# Side-chain swaps in an antibody Fv against a TrmH family RNA methyltransferase

The target is a TrmH family RNA methyltransferase from the Parcubacteria group, possibly just one domain of the protein.

Target sequence: MKKENPKKDDGDLQSDKLGAFEFKSKTLSYDQNKPRNRADYLKWLTDEEVKKYLTEQKLNYGVLIMNLLYDNNAGNIVRSANAFGASEIILYGHKTFDRRASVGSEFYEYFRHIKFTEDIDAIFAEYEVVVAVENNSGAMPLADFKWNPTQKTLMIFGQESGGIPKEILNKCDHVVEISQFGSVRSLNVAVAAGIIMNDYCTKTRGNI

Starting Fv: VH: QVQLQQSGPDVVRPGVSVKISCKGSGYDFIQYLMHWVKQSHAKSLEWIGVIKPYNEEIKYNQKFKGKAAITVDKSSSTAYLELARLTSEDSAIYYCASSGPHRGFLYWGQGTSVTVSS VL: DIVLTQSPATLSVTPGDSVSLSCRASQTVSISLHWYQQKSHESPRLLIKYAKYLLSGIPSRFSGSGSGTDFTLSINSVETEDFGMYFCQQSKSEPLTFGAGTKLELK

Modelled complex:
């Protein structure tokens, strides 16, 4: 394996994305023999420093994933939750998901697990607003929906087959759908999750 | 500031109908559920029903089916409760309340007194 | 319908006393039980959601506990502004139902 000659970056990789974030590492802490998939601006931080930094960037929403079937969608949703700053990830049903789809991002996230037989009401009680993402005739189009970042919000994503169980859906404060103008019946659930989380970021962080 | 402003008190004869209004402001009226609650003598509280303003989907307490009719006017951010064929048992204070059905009633109107007298 | 039974019906206390109000459900409501205060000539005010979660702006002397069928609202060191009616309400199943209330009054 050919090692690239380490160019002395005069701070490019430790730069502006970190802002005023304080960290103790003064040297490369990233172990090139045990690489994690992380963005270049984070490679000078320890695993704990990365988690601390990302925790400080998290937004006032969590995600709950219906993990009732073994498919790749849960891992892809975890990856999007990392990218879009979800404060926590809750797995309902099966505890595990395919980590190839999350590409190591799961290491930096806060997880909870709720078994199929456990009462979801305890989770809902911790949040001020619960929003289900589901295509149905009673759903509000995402374009018309207004996020309130001062309210601790939980987003619930169904599984590809079967969606969100009706009992759970009936307990949600809002049901939101992504308007579709093509021929498909629905978007892949992990794609829908990325669109919804990005919409939250765009609408609550101004005109981005 | 969230406000639910209800119409004023009504004194009516038995057998007629009344229509109570509740105007919501300071929040997105269409996004949130609107409930109606009756408070009769001895201060007991009874849930009448709920409407989802976005699609006007309604659920009633079975006790009030045929007595109460819940509607909304989305353009004016106003919910309505109509009470039919009034009797003395309908004399009460009627509240509108906003929030999700599983989270309790966070915002309440000031109440509308209905008195049925001969 | 889920019946909520509150006890006692009336509780007479002096300021500074600590009190507990009971709400018992006819079947499990899990934690989907909420507490309201209603002072004379006012609308109900939500104090506690989901058995134990205190709403913003409610004094910390109020607390809630319980799950399933037995629930308690506690007031540590009652103040004069606390007198009034207290209602529990379940949201586990429709129709939504309220208890008959407990009147907290000056001894």
């Amino acid at each position: 394996m050919k090692k690239e000659n380490p160019k002395k970056d005069d701070g490019d990789l430790q730069s502006d994305k970190l802002g005023a974030f304080e960290f103790k590492s003064k040297t490369l802490s990233y172990d090139q023999n045990k690489p994690r998939n992380r963005a270049d601006y984070l490679k000078w931080l320890t695993d704990e420093e990365v988690k601390k930094y990302l925790t400080e960037q998290k937004l006032n929403y969590g995600v709950l994933i219906m993990n009732l079937l073994y498919d790749n969608n849960a891992g892809n949703i975890v990856r999007s939750a990392n990218a879009f700053g979800a404060s926590e990830i809750i797995l309902y049903g099966h505890k595990t998901f395919d980590r190839r789809a999350s590409v190591g991002s799961e290491f930096y996230e806060y997880f909870r697990h709720i078994k199929f037989t456990e009462d979801i009401d305890a989770i809902f009680a911790e949040y001020e607003v619960v929003v289900a993402v589901e295509n149905n005739s009673g759903a509000m189009p995402l374009a018309d929906f207004k996020w309130n970042p001062t309210q601790k919000t939980l987003m619930i994503f169904g599984q590809e087959s079967g969606g969100i169980p009706k009992e759970i859906l009936n307990k949600c404060d809002h049901v939101v759908e992504i308007s579709q103008f093509g021929s498909v019946r629905s978007l892949n659930v992990a794609v829908a999750a990325g669109i919804i989380m990005n919409d939250y970021c765009t609408k609550t962080r101004g005109n981005i | 500031q969230v406000q639910l402003q209800q119409s004023g008190p009504d004194v009516v004869r038995p057998g007629v109908s009344v229509k109570i209004s509740c105007k919501g402001s300071g929040y997105d009226f269409i996004q949130y559920l609107m409930h109606w609650v009756k408070q009769s003598h001895a201060k007991s509280l009874e849930w009448i029903g709920v409407i989802k303003p976005y699609n006007e989907e309604i659920k009633y307490n079975q006790k009030f089916k045929g007595k109460a009719a819940i509607t909304v006017d989305k353009s004016s951010s106003t919910a309505y409760l109509e009470l039919a064929r009034l009797t003395s048992e309908d004399s009460a204070i009627y509240y509108c309340a906003s929030s999700g059905p599983h989270r309790g009633f966070l915002y309440w109107g000031q109440g509308t007194s209905v008195t049925v007298s001969s | 319908d889920i019946v909520l039974t509150q006890s006692p019906a009336t509780l007479s206390v002096t300021p500074g006393d600590s009190v507990s109000l009971s709400c018992r459900a006819s079947q499990t409501v899990s934690i989907s039980l909420h507490w309201y205060q209603q002072k004379s000539h006012e609308s109900p005010r939500l104090l506690i959601k989901y058995a134990k979660y205190l709403l913003s702006g409610i004094p910390s002397r109020f607390s809630g506990s319980g799950s399933g069928t037995d629930f308690t609202l506690s007031i540590n060191s009652v103040e004069t502004e606390d007198f009034g009616m207290y209602f529990c309400q379940q949201s586990k199943s429709e129709p939504l139902t309220f208890g008959a209330g407990t009147k907290l009054e000056l001894k």

The site spanned an acidic helix and its flanking loops (Asp119 to Glu128), a strand containing Val129, a loop-rich stretch from Gly138 to Gln151, and the segment from Asn170 to His174. All structures and changes in binding described here were computed, not measured.

Binder residues are marked HC (heavy chain) or LC (light chain), and unmarked residues belong to the target. Numbering runs sequentially along each chain and follows no antibody scheme. Each variant was built on and compared with the reference, the best design up to that point.

## 1. HC D28L + LC Y50L

HC Asp28, in CDR-H1, lay against Lys146 and formed a salt bridge with it, while LC Tyr50, in CDR-L2, rested on helical Ala125. With leucine at both positions, predicted affinity decreased sharply. The Fv no longer had a reliable placement on the target. Losing the charge pair or the flat aromatic ring could each have mattered, but their effects could not be separated.

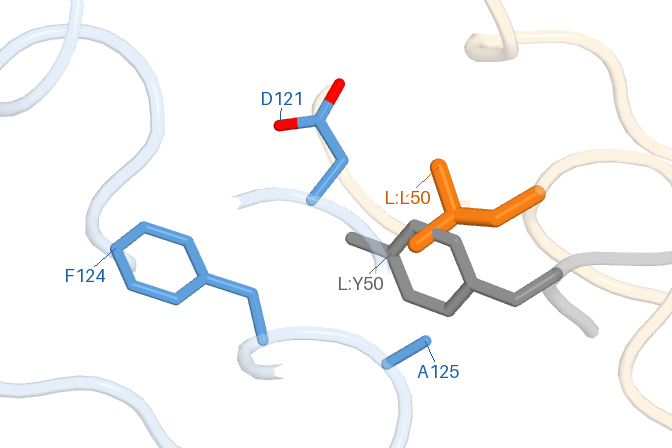
LC Y50L near Asp121, Phe124 and Ala125, with the old side chain in gray, the new one in orange and target residues in blue. Only one of the repeated predictions is pictured each time, with dashes for its possible hydrogen bonds; some don't hold up in repeat predictions, and the text doesn't count them.

## 2. LC I31F + LC Y50F

LC Ile31, in CDR-L1, sat against Asp121 and Ala122, about a helical turn from where LC Tyr50 met Ala125. The two phenylalanines were predicted to impair binding severely. The docking was too uncertain to yield contacts. One swap added bulk beside the helix and the other removed a hydroxyl, and this variant could not show which was responsible.

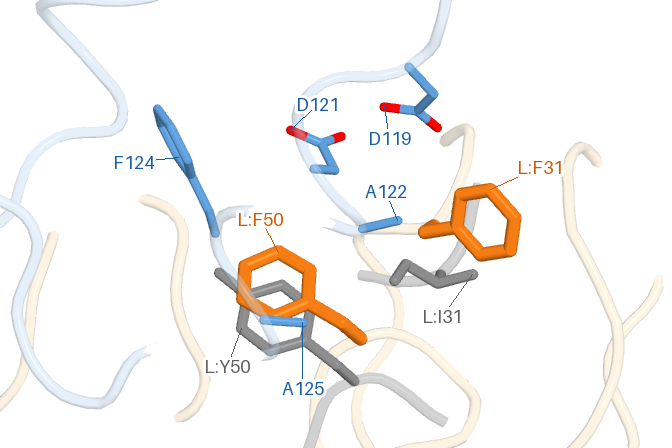
LC I31F + LC Y50F beside Asp121, Ala122 and Ala125.

## 3. LC Y50Q

This swap changed only LC Tyr50, the ring lying on Ala125. The modelled interface deteriorated badly, and no dependable binding mode emerged. An alanine on a helix offers a small nonpolar patch, which a flexible, polar glutamine probably covers less well than a ring does.

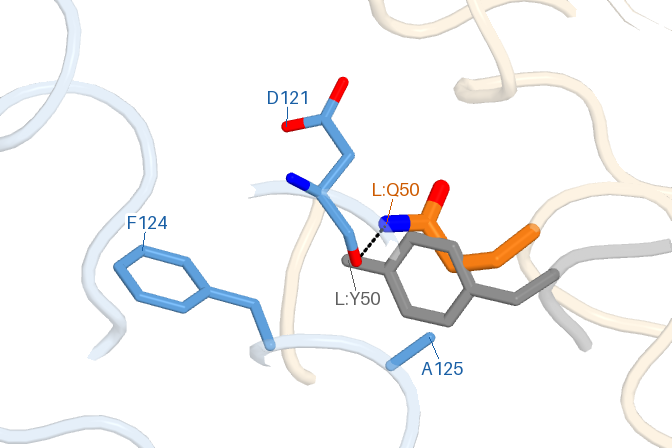
LC Y50Q with Asp121, Phe124 and Ala125.

## 4. HC Y54R

HC Tyr54, in CDR-H2, lay across Ala139, Met140 and Pro141. Arginine brought a large decrease in predicted affinity, leaving the geometry of the complex unresolved. These three loop residues are nonpolar, so they plausibly suited an aromatic face better than a charged guanidinium group.

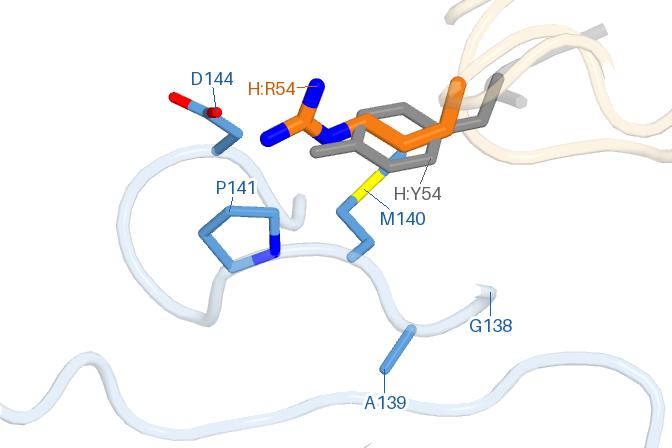
HC Y54R beside Ala139, Met140 and Pro141.

## 5. HC G100L

HC Gly100, in CDR-H3, only grazed Asp173. Leucine was predicted to improve binding, and this variant became the reference.

The new side chain settled against Val129 and Asp173, presumably filling space that glycine had left empty. Its neighbors adjusted too: HC Pro101 now touched Asp173, and HC His102 gained a hydrogen bond to the Asn170 backbone. The improvement came despite the loss of the HC Gln31 backbone hydrogen bond to His174, the HC Tyr32 contact with His174, and the LC Ile31 contact with Ala122.

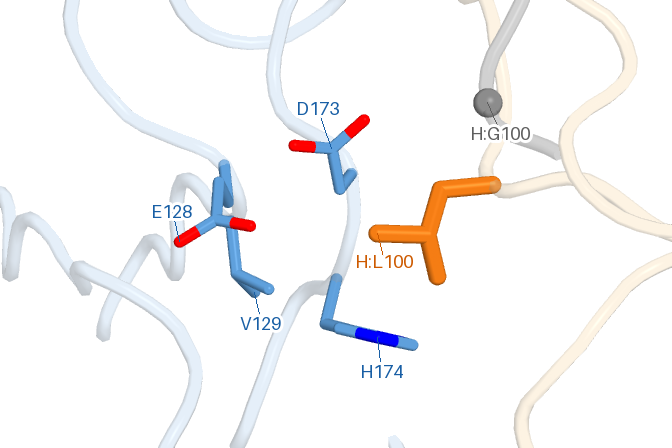
HC G100L among Glu128, Val129, Asp173 and His174.

## 6. LC S30H

In the new reference, LC Ser30 of CDR-L1 was hydrogen-bonded to Asp121. With histidine there, predicted affinity was essentially unchanged, and serine stayed. The imidazole merely brushed Asp121, which suggested that the serine's hydrogen bond contributed little, as is common for bonds exposed to water.

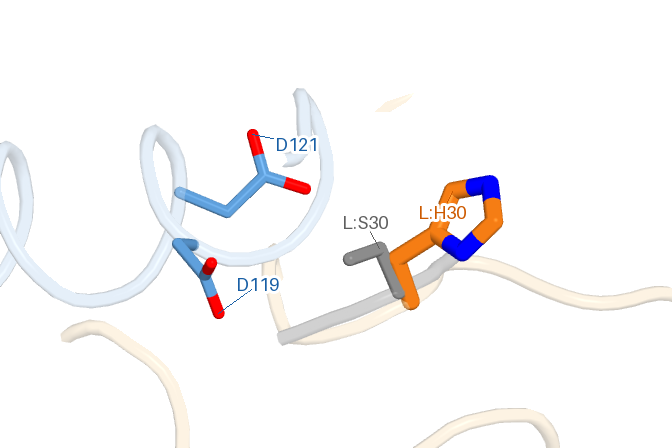
LC S30H near Asp119 and Asp121.

## 7. HC Q31I + HC Y32I

In CDR-H1, HC Gln31 contacted Met140, Phe145 and Lys146 and hydrogen-bonded to the Lys146 backbone. HC Tyr32 by now had a hydrogen bond to Gln151. The pair of isoleucines made the modelled interface deteriorate drastically, with no trustworthy docking left. Isoleucine's side chain can make neither hydrogen bond, a likely cost, although the damage could not be assigned to one swap.

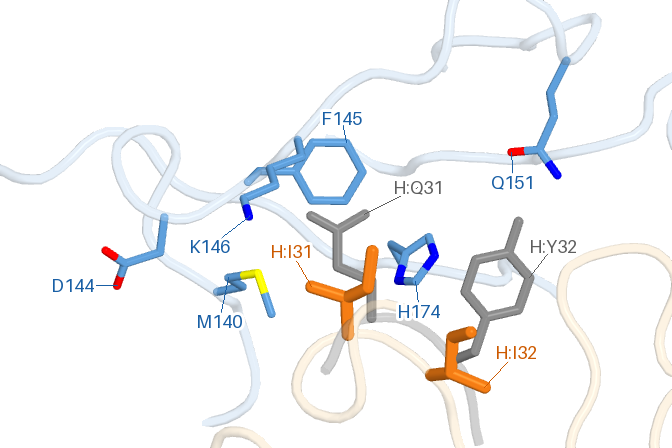
HC Q31I + HC Y32I with Met140, Phe145, Lys146 and Gln151.

## 8. HC Y32L + LC I31F

Here the swaps replaced HC Tyr32, the partner of Gln151, and LC Ile31, which leaned on Asp121. Predicted affinity decreased. HC Leu32 found no lasting partner, and LC Phe31 hardly reached Asp121. Both positions had given up an interaction without gaining another, so either or both may have caused the decline.

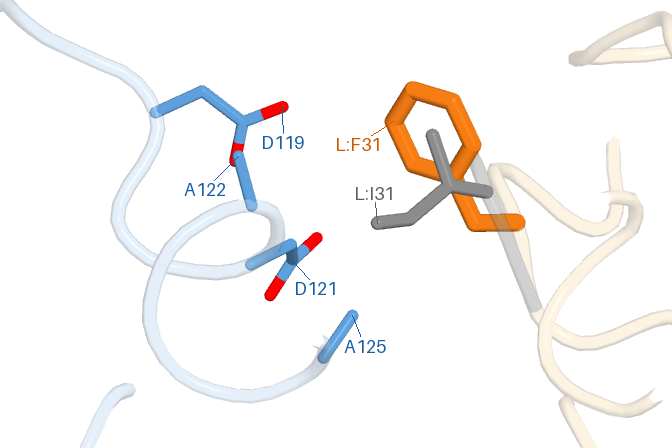
LC I31F near Asp119, Asp121, Ala122 and Ala125.

## 9. HC Q31D

HC Gln31, nestled against Met140, Phe145 and Lys146 and bonded to the Lys146 backbone, was now changed alone. Aspartate was predicted to impair binding greatly, and the Fv could not be placed with any certainty. The nearby lysine evidently did not make an acid welcome. Aspartate is shorter, cannot donate a side-chain hydrogen bond and is costly to bury against nonpolar groups, any of which might explain the loss.

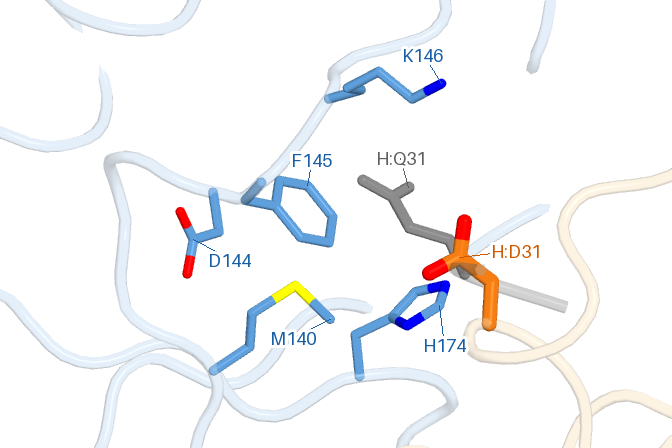
HC Q31D beside Met140, Phe145 and Lys146.

## 10. HC P101N

HC Pro101, in CDR-H3, rested against Asp173. With asparagine the modelled interface improved, and this variant, still carrying HC Leu100, took over as the reference.

HC Asn101 hydrogen-bonded to the backbones of Asn170 and Cys172, and its own backbone bonded to Asp173. Proline has neither a backbone NH nor a polar side chain, so the swap probably satisfied target groups that it could not. That apparently outweighed the loss of HC His102's packing against Lys171.

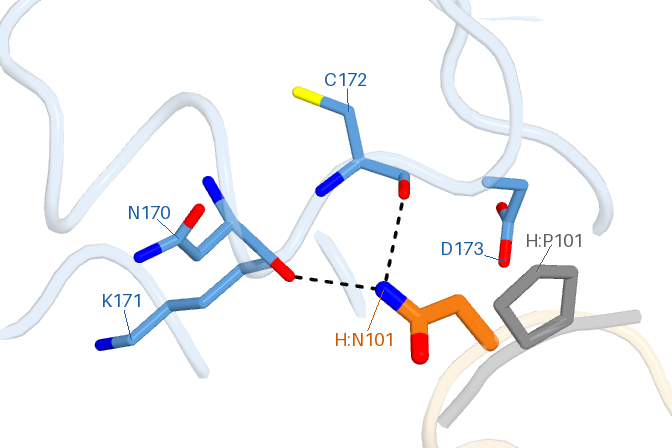
HC P101N along Asn170, Lys171, Cys172 and Asp173.

## 11. LC K92Y

LC Lys92, in CDR-L3, had begun with a salt bridge to Asp121 and the like charge of Lys171 close by, but it had no persistent target contact in the current reference. Tyrosine left predicted affinity about the same and was not kept. It too failed to engage the target, so the position seemed peripheral. Elsewhere, HC Tyr54 regained contact with Pro141, without evident benefit.

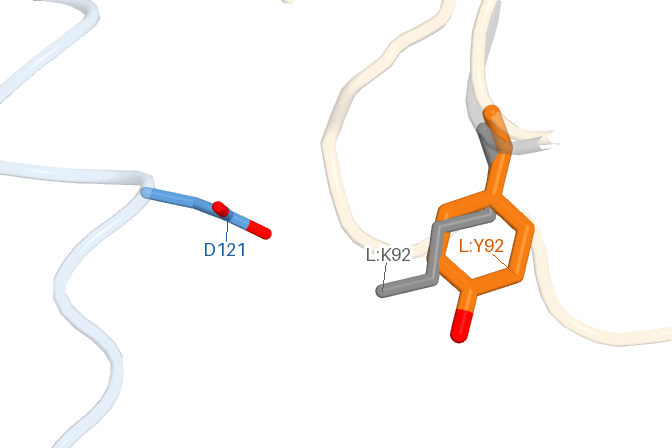
LC K92Y and Asp121.

## 12. HC N101D

HC Asn101 held the backbones of Asn170 and Cys172 and bonded to Asp173 through its main chain. On changing its amide to a carboxylate, predicted affinity decreased steeply.

HC Asp101 lost those bonds and lay against Glu128 instead. HC Leu100 and HC Arg103 stopped packing against Asp173, and LC Tyr53 lost a contact with Glu126. Renewed contacts with His174, Pro141 and Ala122 did not compensate. Aspartate has nearly the same shape as asparagine, so the likely causes were the missing hydrogen-bond donor and a negative charge placed among acidic residues.

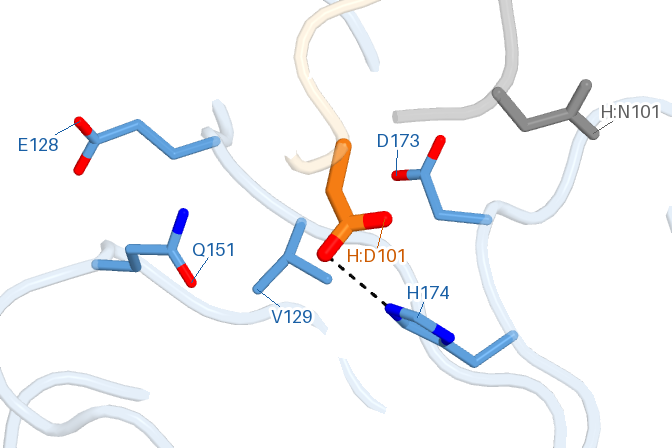
HC N101D with Glu128, Val129 and Asp173, the old binder superposed on the new pose.

## 13. HC D28W + HC N101Y

HC Asp28 still formed its salt bridge with Lys146, and HC Asn101 its bonds to Asn170, Cys172 and Asp173. The two aromatic swaps were predicted to impair binding heavily.

HC Trp28 touched Lys146 but could not pair with its charge, while HC Tyr101 left its former partners for Gln151. Again HC Leu100 and HC Arg103 lost their packing on Asp173, and LC Tyr53 left Glu126, though HC Tyr32 reached His174 and HC Arg103 reached Val130. The resemblance to the preceding variant pointed toward the loss of HC Asn101, without clearing the tryptophan.

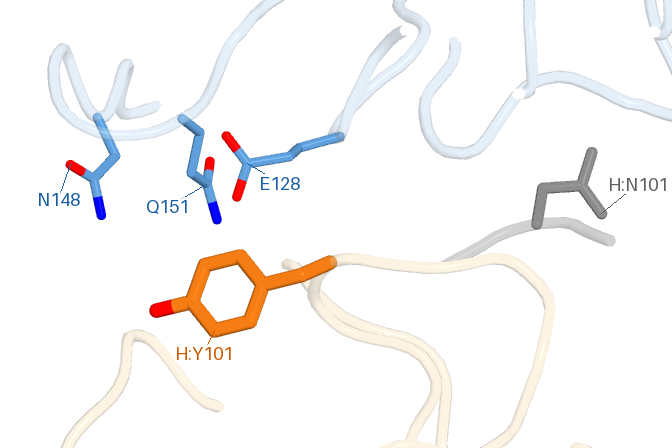
HC N101Y with Glu128, Asn148 and Gln151, the old binder superposed on the new pose.

## 14. LC S32Y + LC Y50F

LC Ser32, in CDR-L1, had lost its original hydrogen bond to Asp121 and had no regular partner. LC Tyr50 still lay on Ala125. Predicted affinity increased, and both swaps were carried into the new reference.

LC Tyr32 packed against Asp121 and hydrogen-bonded to it, LC Phe50 kept the Ala125 contact, and LC Tyr53 let go of Glu126. Tyrosine's longer reach is an appealing explanation, but neither swap was tested alone. Because LC Y50F was tolerated here, suspicion for variant 2 shifted toward LC I31F, although the backgrounds differed.

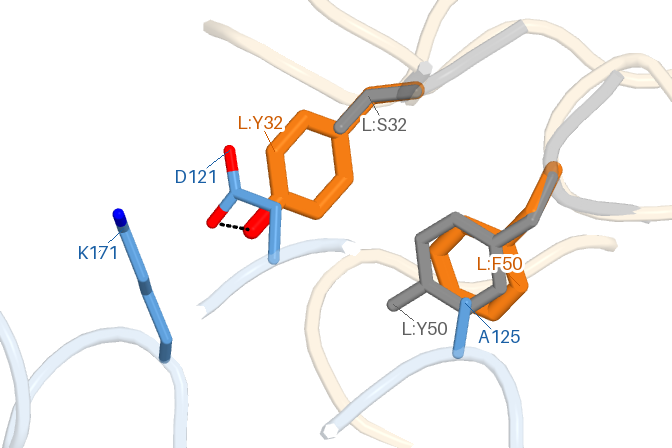
LC S32Y + LC Y50F with Asp121, Ala125 and Lys171.

## What this target wants from a binder

The best design was variant 14, carrying HC G100L + HC P101N + LC S32Y + LC Y50F. Its interface was modelled with confidence, and its predicted binding was far better than that of the starting Fv.

Final Fv: VH: QVQLQQSGPDVVRPGVSVKISCKGSGYDFIQYLMHWVKQSHAKSLEWIGVIKPYNEEIKYNQKFKGKAAITVDKSSSTAYLELARLTSEDSAIYYCASSLNHRGFLYWGQGTSVTVSS VL: DIVLTQSPATLSVTPGDSVSLSCRASQTVSIYLHWYQQKSHESPRLLIKFAKYLLSGIPSRFSGSGSGTDFTLSINSVETEDFGMYFCQQSKSEPLTFGAGTKLELK

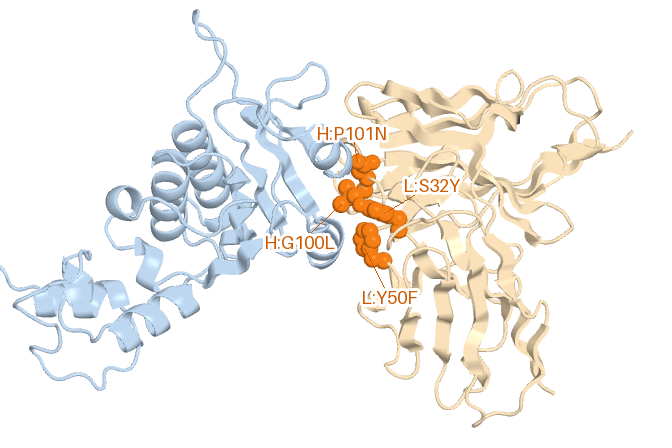
The final complex, with the target in pale blue, the binder in pale orange and the side chains that differ from the start as orange spheres.

In CDR-H3, the predictions favored a hydrophobic side chain at HC 100 against Val129 and Asp173, and a small neutral amide at HC 101 to bond with the Asn170 and Cys172 backbones. HC His102 also bonded to the Asn170 backbone, while HC Arg103 paired with Asp173 and bonded to the Phe124 and Tyr127 backbones. Neither was varied, so their importance was inferred from contacts alone.

On the Met140 side, the models favored keeping glutamine at HC 31 for its packing and its bond to the Lys146 backbone, and an aromatic ring at HC 54. Tyrosine at HC 32, bonded to Gln151, also looked worth keeping, though it was changed only in pairs. Along the helix, the favored arrangement had rings at LC 50 and LC 53 over Ala125, with LC Ile31 and LC Tyr32 against Asp121. LC 30 and LC 92 were indifferent to the swaps tried.

The predictions argued most clearly against aspartate at HC 31 or HC 101, arginine at HC 54 and glutamine at LC 50. Less directly, they also disfavored phenylalanine at LC 31 and trading the hydrogen-bonding side chains of CDR-H1 for hydrophobic ones.